Tail Fiber Assembly Protein and a Helical Minibinder: Mutations at the Interface

The target is a tail fiber assembly protein from Morganella, and the sequence shown may be one domain of it. Proteins of this family help phage tail fibers to assemble.

Target sequence: MKAYNKKTLSVDFDLQTLDKNIHIEVSDELIDELLIRQQSGESLVSDSNDNLIFVQWTTDKYKTWSAKDNDFVYVENYRELAQADAEIQKQALMSEASDAIAPLQDAVDLDMATPEEESALKEWKKYRVLLNRVDTSPGVGVVWPTRPASSAR

The binder is a 68-residue minibinder built mostly from helices, and its starting sequence was the first reference.

Starting binder sequence: SRLERRVERLIIRRFKRRIEEEGGRFDEDNPASVEIVRNLRQSFRSYGIDLQLVSAEDIFDAIDEVLQ

Predicted structure:
């Protein structure tokens, strides 16, 4: 059996039994429709009466669907999620900065750097110093240092 | 982009750590298990990947398997 899972907002396949507190049975036709509609950003959800509907998913990454409220609501503990997202962003930006610095530093070390490469190296190193000092605890409120202009790549 | 790929890898690693903390198995009666699945779907929608046709159990298994 195939069913929409009201807890996970997804389709469960190969069910032996349905739990009506969790599941709403779905047809193959509805699954085919979901395949099409998800390409335009729509998702399958349930309303407060256990009707399955398609909604345009929210652009707010800290909101999810609530069948009880028949609307998007903030996820529980979104502060912690936003802090985790900021930590991921910091790690990604640090890695990007290090990758930009490495060839510029090589050029300087080999006395092959152009004036543009020397300037870019200083800008990326200053950026990386500031970035390393960023406190991610504010989550959404983190103020990021400005990324340097595109490197000499 | 390279930045997007770096973020993507870190997102997957964080979810794998969260899954391991919850015992490696989806449990629909554990709010943390449910939250992992819902957050993972939200994180991947920006990349055009909608995971509604993948069960929560299969998500847990796939994340654990991919990073081994």
């Amino acid at each position: 059996m195939k069913a929409y899972n009201k807890k996970t907002l997804s389709v469960d396949f190969d069910l032996q039994t349905l739990d009506k507190n969790i599941h709403i049975e779905v047809s193959d036709e509805l699954i085919d429709e979901l395949l099409i509609r998800q390409q335009s950003g729509e998702s399958l959800v349930s309303d407060s009466n256990d009707n399955l509907i398609f909604v345009q998913w929210t652009t707010d990454k800290y909101k999810t669907w609530s069948a009880k409220d028949n609307d998007f609501v903030y996820v529980e503990n979104y502060r912690e999620l936003a802090q985790a997202d900021a930590e991921i962003q910091k790690q990604a930006l640090m890695s990007e900065a290090s990758d930009a610095i490495a060839p510029l530093q090589d050029a300087v070390d080999l006395d092959m750097a152009t004036p543009e490469e020397e300037s870019a190296l200083k800008e990326w190193k200053k950026y990386r110093v500031l970035l390393n000092r960023v406190d991610t605890s504010p989550g959404v409120g983190v103020v990021w240092p400005t990324r340097p202009a595109s490197s000499a790549r | 982009s390279r930045l997007e790929r770096r973020v993507e890898r870190l997102i997957i690693r964080r979810f794998k750590r969260r899954i391991e903390e919850e015992g490696g198995r989806f449990d629909e009666d554990n709010p943390a298990s449910v939250e992992i699945v819902r957050n993972l779907r939200q994180s991947f929608r920006s990349y055009g990947i909608d995971l509604q046709l993948v069960s929560a159990e299969d998500i847990f298994d796939a994340i654990d398997e991919v990073l081994q």

The site joins two kinds of surface. One is helical, running from target Leu81 through Ile88, Ala92 and Leu93 to the acidic pair Glu96 and Asp99. The other is made of strands and loops, with target Lys7 to Phe13, Leu34, Leu44 and Trp57 to Trp65. In the starting model, the binder's helix 1 covered the helical surface, with Leu3, Leu10 and Ile11 against its greasy residues and Arg6 in a salt bridge with target Asp99. Helix 2 and the loop after it covered the rest, with Arg38 and Arg41 hydrogen bonding to the target's backbone and Leu53 sitting among hydrophobic side chains. All structures and binding effects described here are computed estimates, and none has been tested in the laboratory.

1. The candidate bearing p.Asn39Gln (helix 2) and p.Ser55Pro (the loop before helix 3) was predicted to engage the target less tightly than the reference did. Asn39 had rested on target Leu81, whereas Gln39 held no steady contact. Ser55 had only grazed target Val11 and Asp12, and Pro55 now lay against target Phe13. Elsewhere, Phe26 let go of target Thr8 and Glu28 lost its backbone hydrogen bond to target Lys7, despite small gains by Arg38 and Gln42. The losses may have outweighed the gains, but the two mutations could not be separated. The reference stayed as it was.

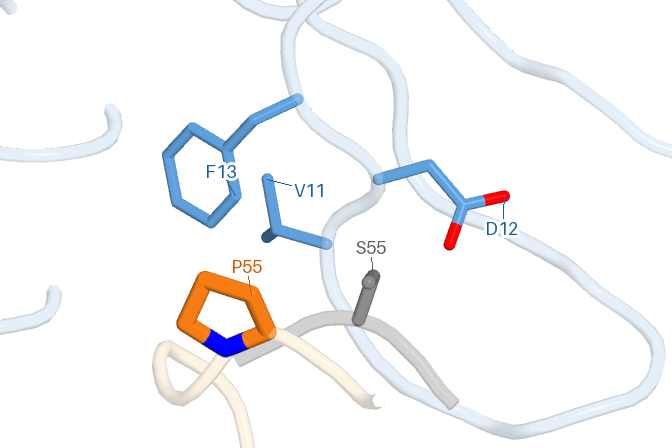
Close-up of p.Ser55Pro near target Val11, Asp12 and Phe13, with the old side chain in gray, the new one in orange and the target's residues in blue. Only one of the repeated predictions is pictured each time, with dashes for its possible hydrogen bonds; the text goes by what most predictions agree on, which may be fewer bonds.

2. When p.Arg6Glu (helix 1) and p.Asp29Ile (loop) were introduced into the reference, predicted binding to the target declined sharply. Arg6 had formed a salt bridge with target Asp99, hydrogen bonded to target Ser95 and lain against Ala92 and Glu96. Asp29 had formed a salt bridge with target Lys7. The model gave no trustworthy placement for the new side chains. Still, Glu6 would bring negative charge to an acidic patch, and Ile29 cannot pair with a lysine, so lost charge pairing is a likely reason. The reference was kept.

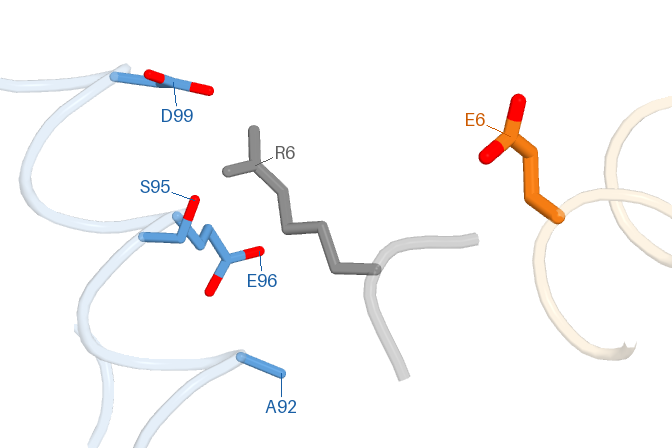
Close-up of p.Arg6Glu, laid onto the earlier design's pose, near target Ala92, Ser95, Glu96 and Asp99.

3. Flag on p.Leu53His (loop) with p.Ala56Lys (helix 3): possible affinity loss, and a large one by prediction. Leu53 had nestled against target Val11, Leu34 and Leu35, while Ala56 had made only slight contact with target Thr8, Ser10 and Asp12. Neither replacement was placed reliably. Histidine is more polar than leucine and probably suits those hydrophobic neighbors less well, though Lys56 may have contributed. The reference did not change.

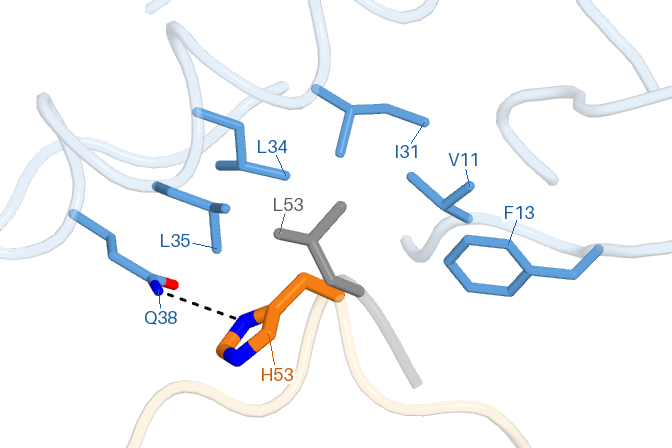
Close-up of p.Leu53His near target Val11, Phe13, Ile31, Leu34, Leu35 and Gln38.

4. Tried p.Ser33Gln, at the start of helix 2; binding to the target dropped, per the model. This mutation was made alone, so the predicted loss belongs to it. Ser33 had no steady contact with the target, and the position of Gln33 could not be modeled with confidence. The contacts therefore offer no explanation. The reference carried on with Ser33.

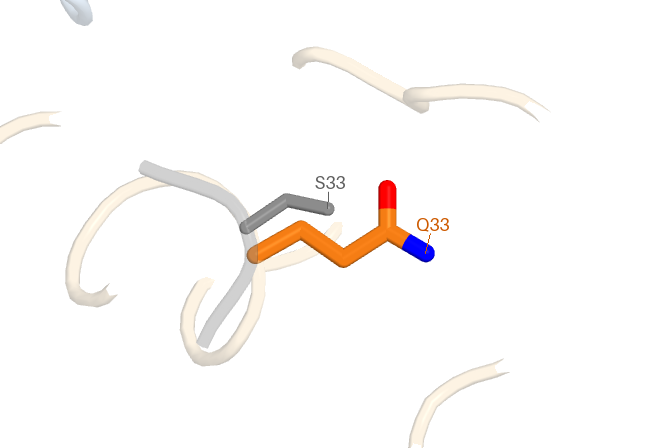
Close-up of p.Ser33Gln, with no target residue close enough to be drawn.

5. When p.Asn39Ser, p.Gln42Ser (both helix 2) and p.Leu53Gln (loop) were modeled together, the complex with the target was strongly destabilized, by prediction. Asn39 had rested on target Leu81, Gln42 on target Lys61, and Leu53 on target Val11, Leu34 and Leu35. No reliable pose emerged for the replacements. The shorter serines probably reach less far, and glutamine is a polar substitute in a greasy spot, but the three effects remain tangled. The reference was retained.

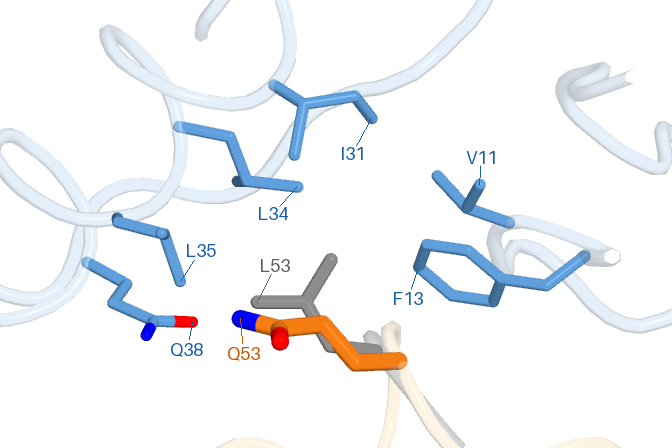
Close-up of p.Leu53Gln near target Val11, Phe13, Ile31, Leu34, Leu35 and Gln38.

6. The candidate bearing p.Phe26Asn (loop) and p.Glu35Lys (helix 2) was predicted to engage the target less tightly than the reference did. Phe26 had lain against target Thr8, while Glu35 had no lasting contact. The new side chains were not placed with confidence. Losing the large aromatic ring at position 26 may have cost some contact, but the share due to Lys35 is unknown. The reference remained in place.

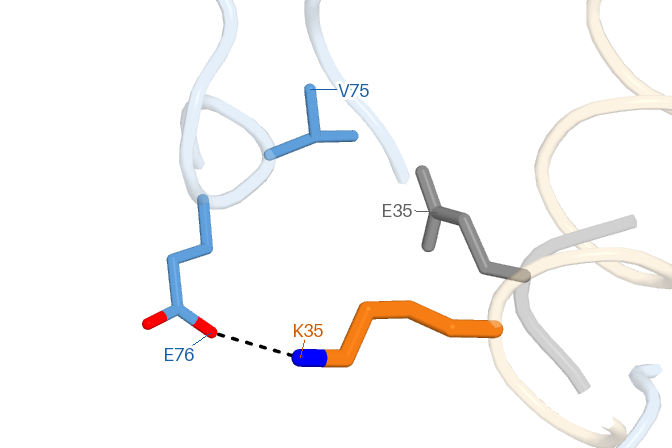
Close-up of p.Glu35Lys near target Val75 and Glu76.

7. When p.Leu3Phe and p.Glu20Arg (both helix 1) were introduced into the reference, predicted binding to the target improved. Leu3 had covered target Ala92 and Leu93; Phe3 kept both and also reached Glu96. Position 20 had no steady target contact before or after. Arg6 gave up its hydrogen bond to target Ser95 and its contact with Glu96. The larger side chain at position 3 may have helped, although Arg20 was not ruled out. Both mutations entered the new reference.

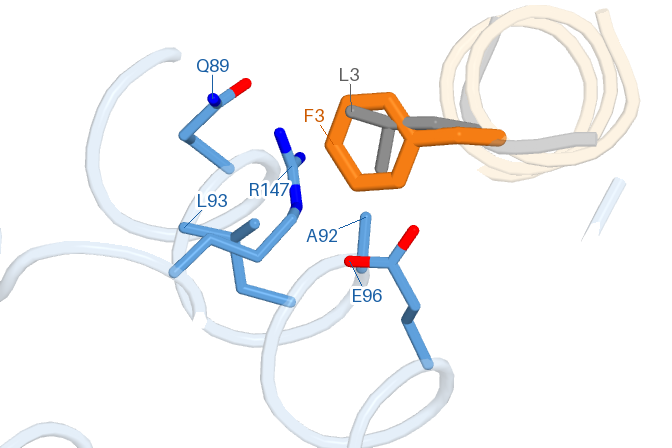
Close-up of p.Leu3Phe near target Gln89, Ala92, Leu93, Glu96 and Arg147.

8. Flag on p.Glu8Leu (helix 1): possible affinity gain, by prediction. Made alone, this mutation can be credited with the result, yet neither Glu8 nor Leu8 held a steady contact with the target. Nearby, Phe3 gained contact with target Gln89, and Arg6 recovered its hydrogen bond to Ser95 while leaving Ala92. These mixed shifts do not clearly explain the gain. Leu8 joined the reference.

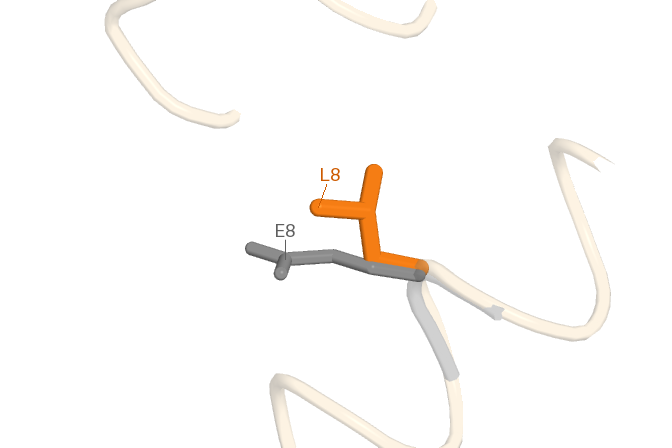
Close-up of p.Glu8Leu, with no target residue close enough to be drawn.

9. Tried p.Gln42Asp (helix 2) and p.Asp50Ser (loop); binding to the target dropped, per the model. Gln42 had hydrogen bonded to the backbone of target Lys61 and Lys63; Asp42 instead touched Trp57 and hydrogen bonded to Thr64. Asp50 had hydrogen bonded to target Gln38 and Ser43, and Ser50 kept only Gln38. The whole pose also shifted, and Phe3 lost target Gln89, Ala92 and Leu93. That lost hydrophobic contact may account for part of the decline. The reference kept Gln42 and Asp50.

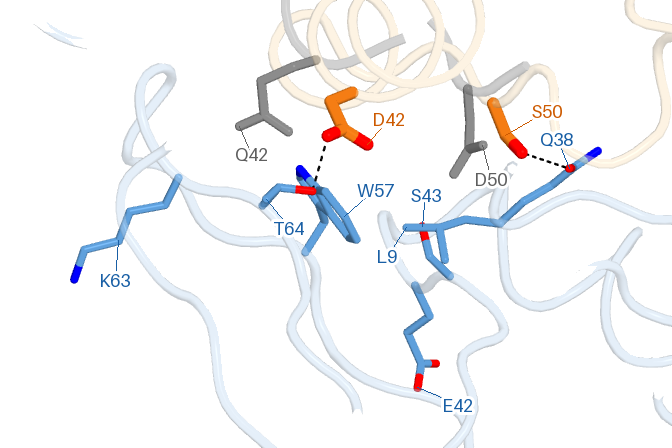
Close-up of p.Gln42Asp and p.Asp50Ser near target Leu9, Gln38, Glu42, Ser43, Trp57, Lys63 and Thr64.

10. When p.Val7Ile (helix 1) and p.Leu53Thr (loop) were modeled, the complex with the target was destabilized, by prediction. Val7 had brushed target Ile88, Gln89 and Ala92, and Ile7 settled more firmly on all of them. Thr53 held target Leu34 and Leu35 but lost Val11. Threonine is smaller and more polar than leucine, which may explain the loss, since contact at position 7 had increased. The reference was unchanged.

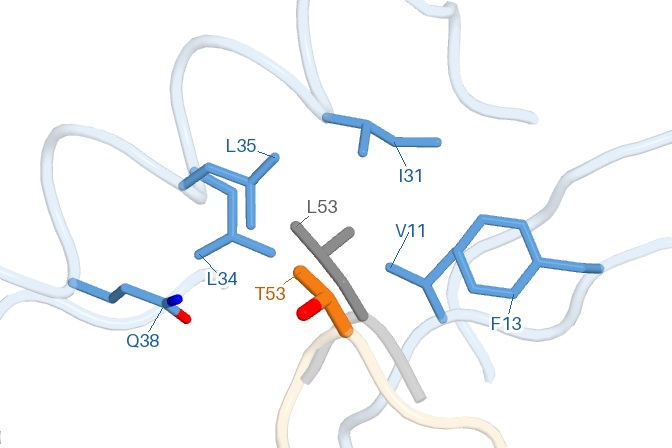
Close-up of p.Leu53Thr near target Val11, Phe13, Ile31, Leu34, Leu35 and Gln38.

11. The candidate bearing p.Glu28Leu (loop) and p.Arg41Phe (helix 2) was predicted to engage the target far less tightly than the reference did. Arg41 had hydrogen bonded to the backbone of target Thr8 and to Ser10. Glu28 had made a backbone hydrogen bond to target Lys7, with its acidic side chain near target Asp12. Neither new side chain had a dependable pose. Phenylalanine's side chain cannot replace arginine's hydrogen bonds, a probable part of the loss. The reference kept Glu28 and Arg41.

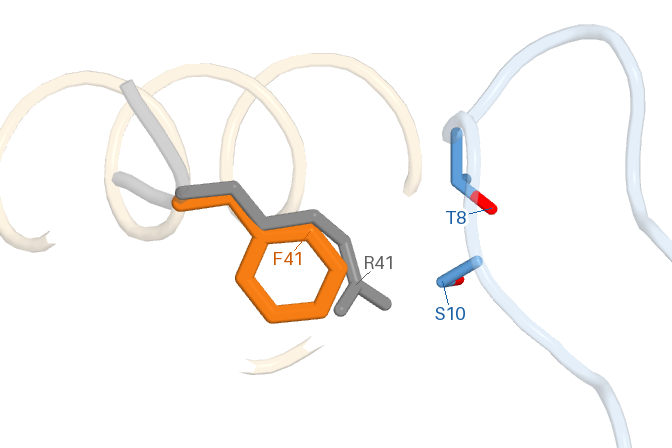
Close-up of p.Arg41Phe near target Thr8 and Ser10.

12. When p.Arg14Tyr (helix 1) and p.Gln52Ile (loop) were introduced into the reference, predicted binding to the target improved. Tyr14 kept arginine's contacts with target Ala84 and Ile88. Gln52 had hydrogen bonded to the backbone of target Leu9 and Leu44; Ile52 gave those up, rested on Ser10, Leu34 and Leu44, and preserved the backbone pairing with Val11. A hydrophobic side chain plausibly suits the two leucines, but the mutations were not tested apart. Both were carried forward.

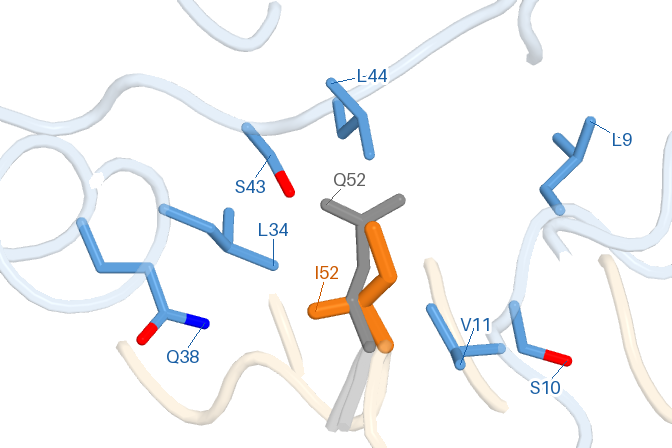
Close-up of p.Gln52Ile near target Leu9, Ser10, Val11, Leu34, Gln38, Ser43 and Leu44.

13. Flag on p.Val7Ile (helix 1) with p.Ser55Pro (loop): possible affinity loss, and a large one by prediction. Ile7 lost even the light touch Val7 had on target Ile88, Gln89 and Ala92. Pro55 moved onto target Phe13, but Phe3 came away from Ala92, Leu93 and Glu96. Losing that aromatic contact is a plausible reason. Neither mutation was adopted.

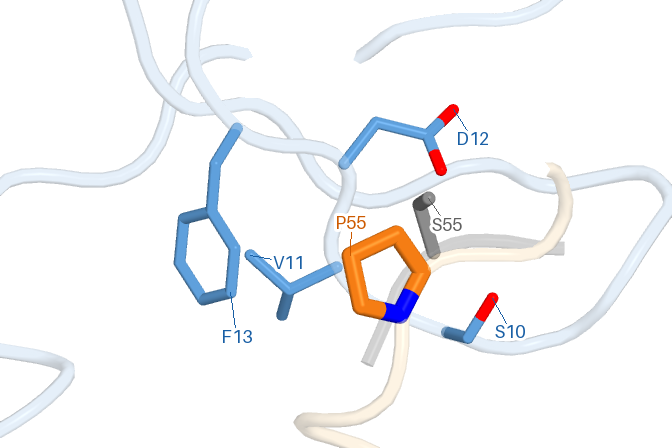
Close-up of p.Ser55Pro near target Ser10, Val11, Asp12 and Phe13.

14. Tried p.Val7Ile, p.Asn39Gln and p.Ser55Pro together; binding to the target rose, per the model. Ile7 now sat firmly on target Ile88, Gln89 and Ala92, while Pro55 only skimmed the strand from Ser10 to Phe13. Gln39 kept Asn39's hydrogen bond to target Asn77 and its contact with Leu81. Only Gln39 separates this candidate from the previous one, so it appears decisive in this company, though its own unchanged contacts do not show why. All three mutations joined the reference.

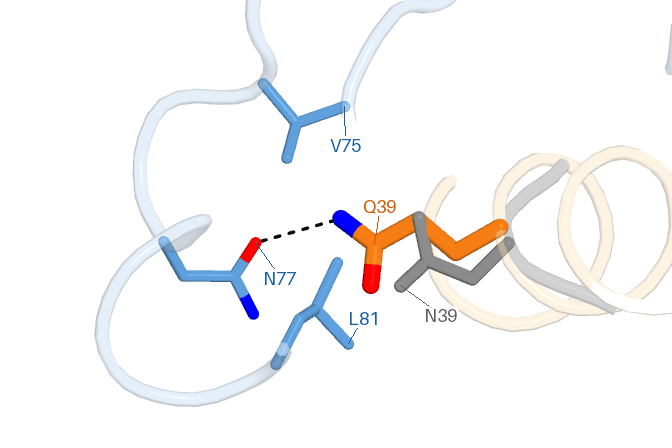
Close-up of p.Asn39Gln near target Val75, Asn77 and Leu81.

15. When p.Tyr14His (helix 1) and p.Ile52Ser (loop) were modeled, the complex with the target was destabilized, by prediction. His14 exchanged target Leu81 for Ile88 and kept Ala84. Ser52 retained the backbone pairing with target Val11 and gained a hydrogen bond to Gln38, but lost Ser10, Leu34 and Leu44. The small, polar serine probably fills this hydrophobic spot poorly, though His14 may share the blame. The reference kept Tyr14 and Ile52.

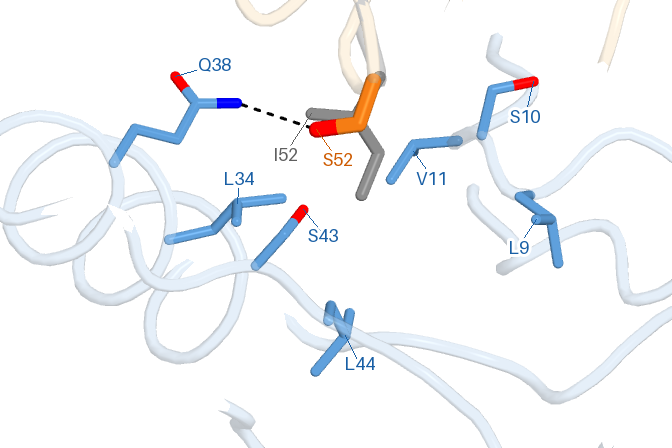
Close-up of p.Ile52Ser near target Leu9, Ser10, Val11, Leu34, Gln38, Ser43 and Leu44.

16. The candidate bearing p.Phe3Val (helix 1) and p.Tyr47Asn (helix 2) was predicted to engage the target far less tightly than the reference did. Phe3 had covered target Ala92, Leu93 and Glu96, but Val3 met only Ile88. Tyr47's faint touch on target Lys61 vanished. The pose shifted, and Arg6 lost its salt bridge with target Asp99. Valine's smaller size may have weakened this end of helix 1, with Asn47's part unresolved. The reference stood.

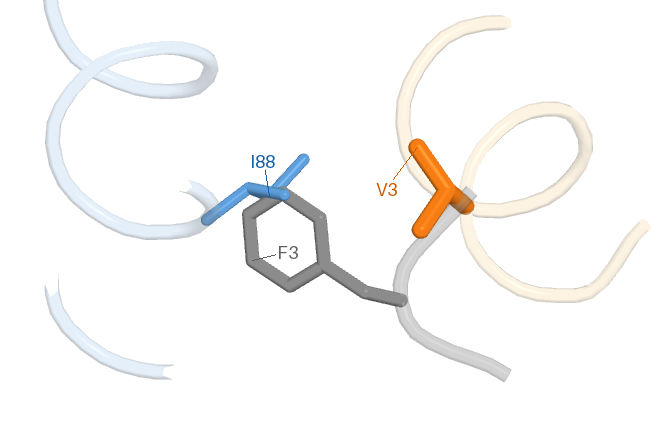
Close-up of p.Phe3Val near target Ile88, with the old binder laid onto the new pose.

17. When p.Phe3Ile and p.Leu10Tyr (both helix 1) were introduced into the reference, predicted binding to the target held about steady. Ile3 kept target Leu93 and Glu96 but lost Ala92. Tyr10 kept Gln91 and Ala92, exchanging Ile88 for Ser95. Arg6 gained a hydrogen bond to Ser95, while Ile7 lost Ile88 and Tyr14 lost Leu81. These gains and losses may roughly cancel. With no clear advantage, neither mutation was adopted.

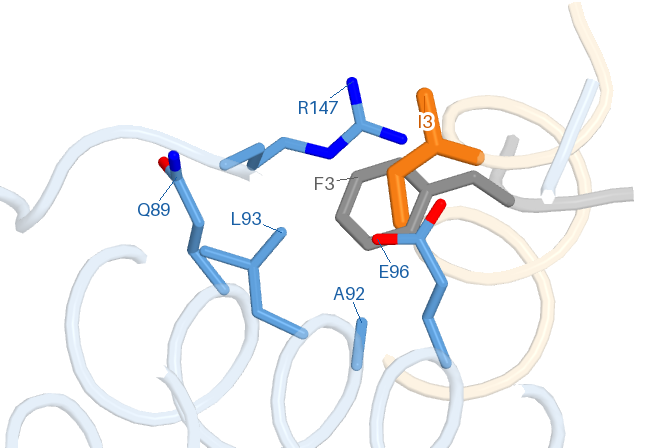
Close-up of p.Phe3Ile near target Gln89, Ala92, Leu93, Glu96 and Arg147.

The best design overall was therefore the reference set by candidate 14, predicted to bind far better than the starting binder. It carries p.Leu3Phe, p.Val7Ile, p.Glu8Leu, p.Arg14Tyr, p.Glu20Arg, p.Asn39Gln, p.Gln52Ile and p.Ser55Pro.

Best binder sequence: SRFERRILRLIIRYFKRRIREEGGRFDEDNPASVEIVRQLRQSFRSYGIDLILVPAEDIFDAIDEVLQ

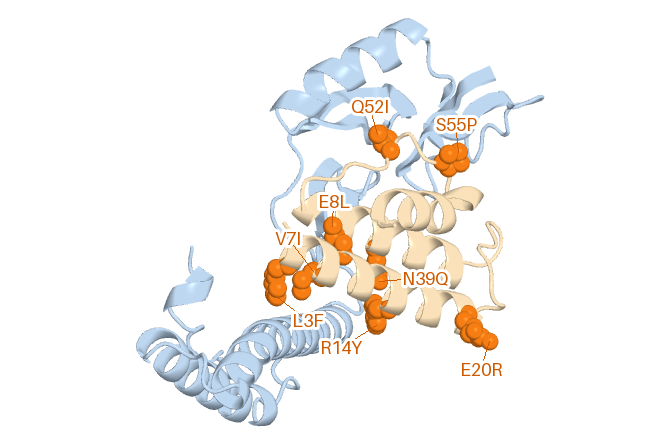
The whole final complex, with the target in pale blue, the binder in pale orange and the side chains that differ from the start as orange spheres.

What this target wants, as far as the predictions go, is a greasy helix 1 with one well-placed positive charge. They favor a large hydrophobic residue at position 3 against target Ala92 and Leu93: phenylalanine did well, isoleucine held level alongside Tyr10, and valine came with a large loss. Position 6 favors arginine, facing target Asp99, and acidic residues are best avoided there. Tyrosine looks preferable to arginine or histidine at position 14, but its changes always coincided with changes at position 52.

In the loop after helix 2, position 53 favors leucine among target Val11, Leu34 and Leu35; histidine, glutamine and threonine all fared worse, each in company. Position 52 likewise favors isoleucine over glutamine or serine, with the same doubt about position 14. On helix 2, the predictions support keeping Arg41 for its hydrogen bonds and Gln42 over serine or aspartate, though neither was tested alone.

Some lessons resist a simple contact rule. Leu8 helped and Gln33 hurt, each on its own, without steady contact to explain it. Ile7, Gln39 and Pro55 were favored together, while smaller sets of them were not, so these positions are best judged in combination.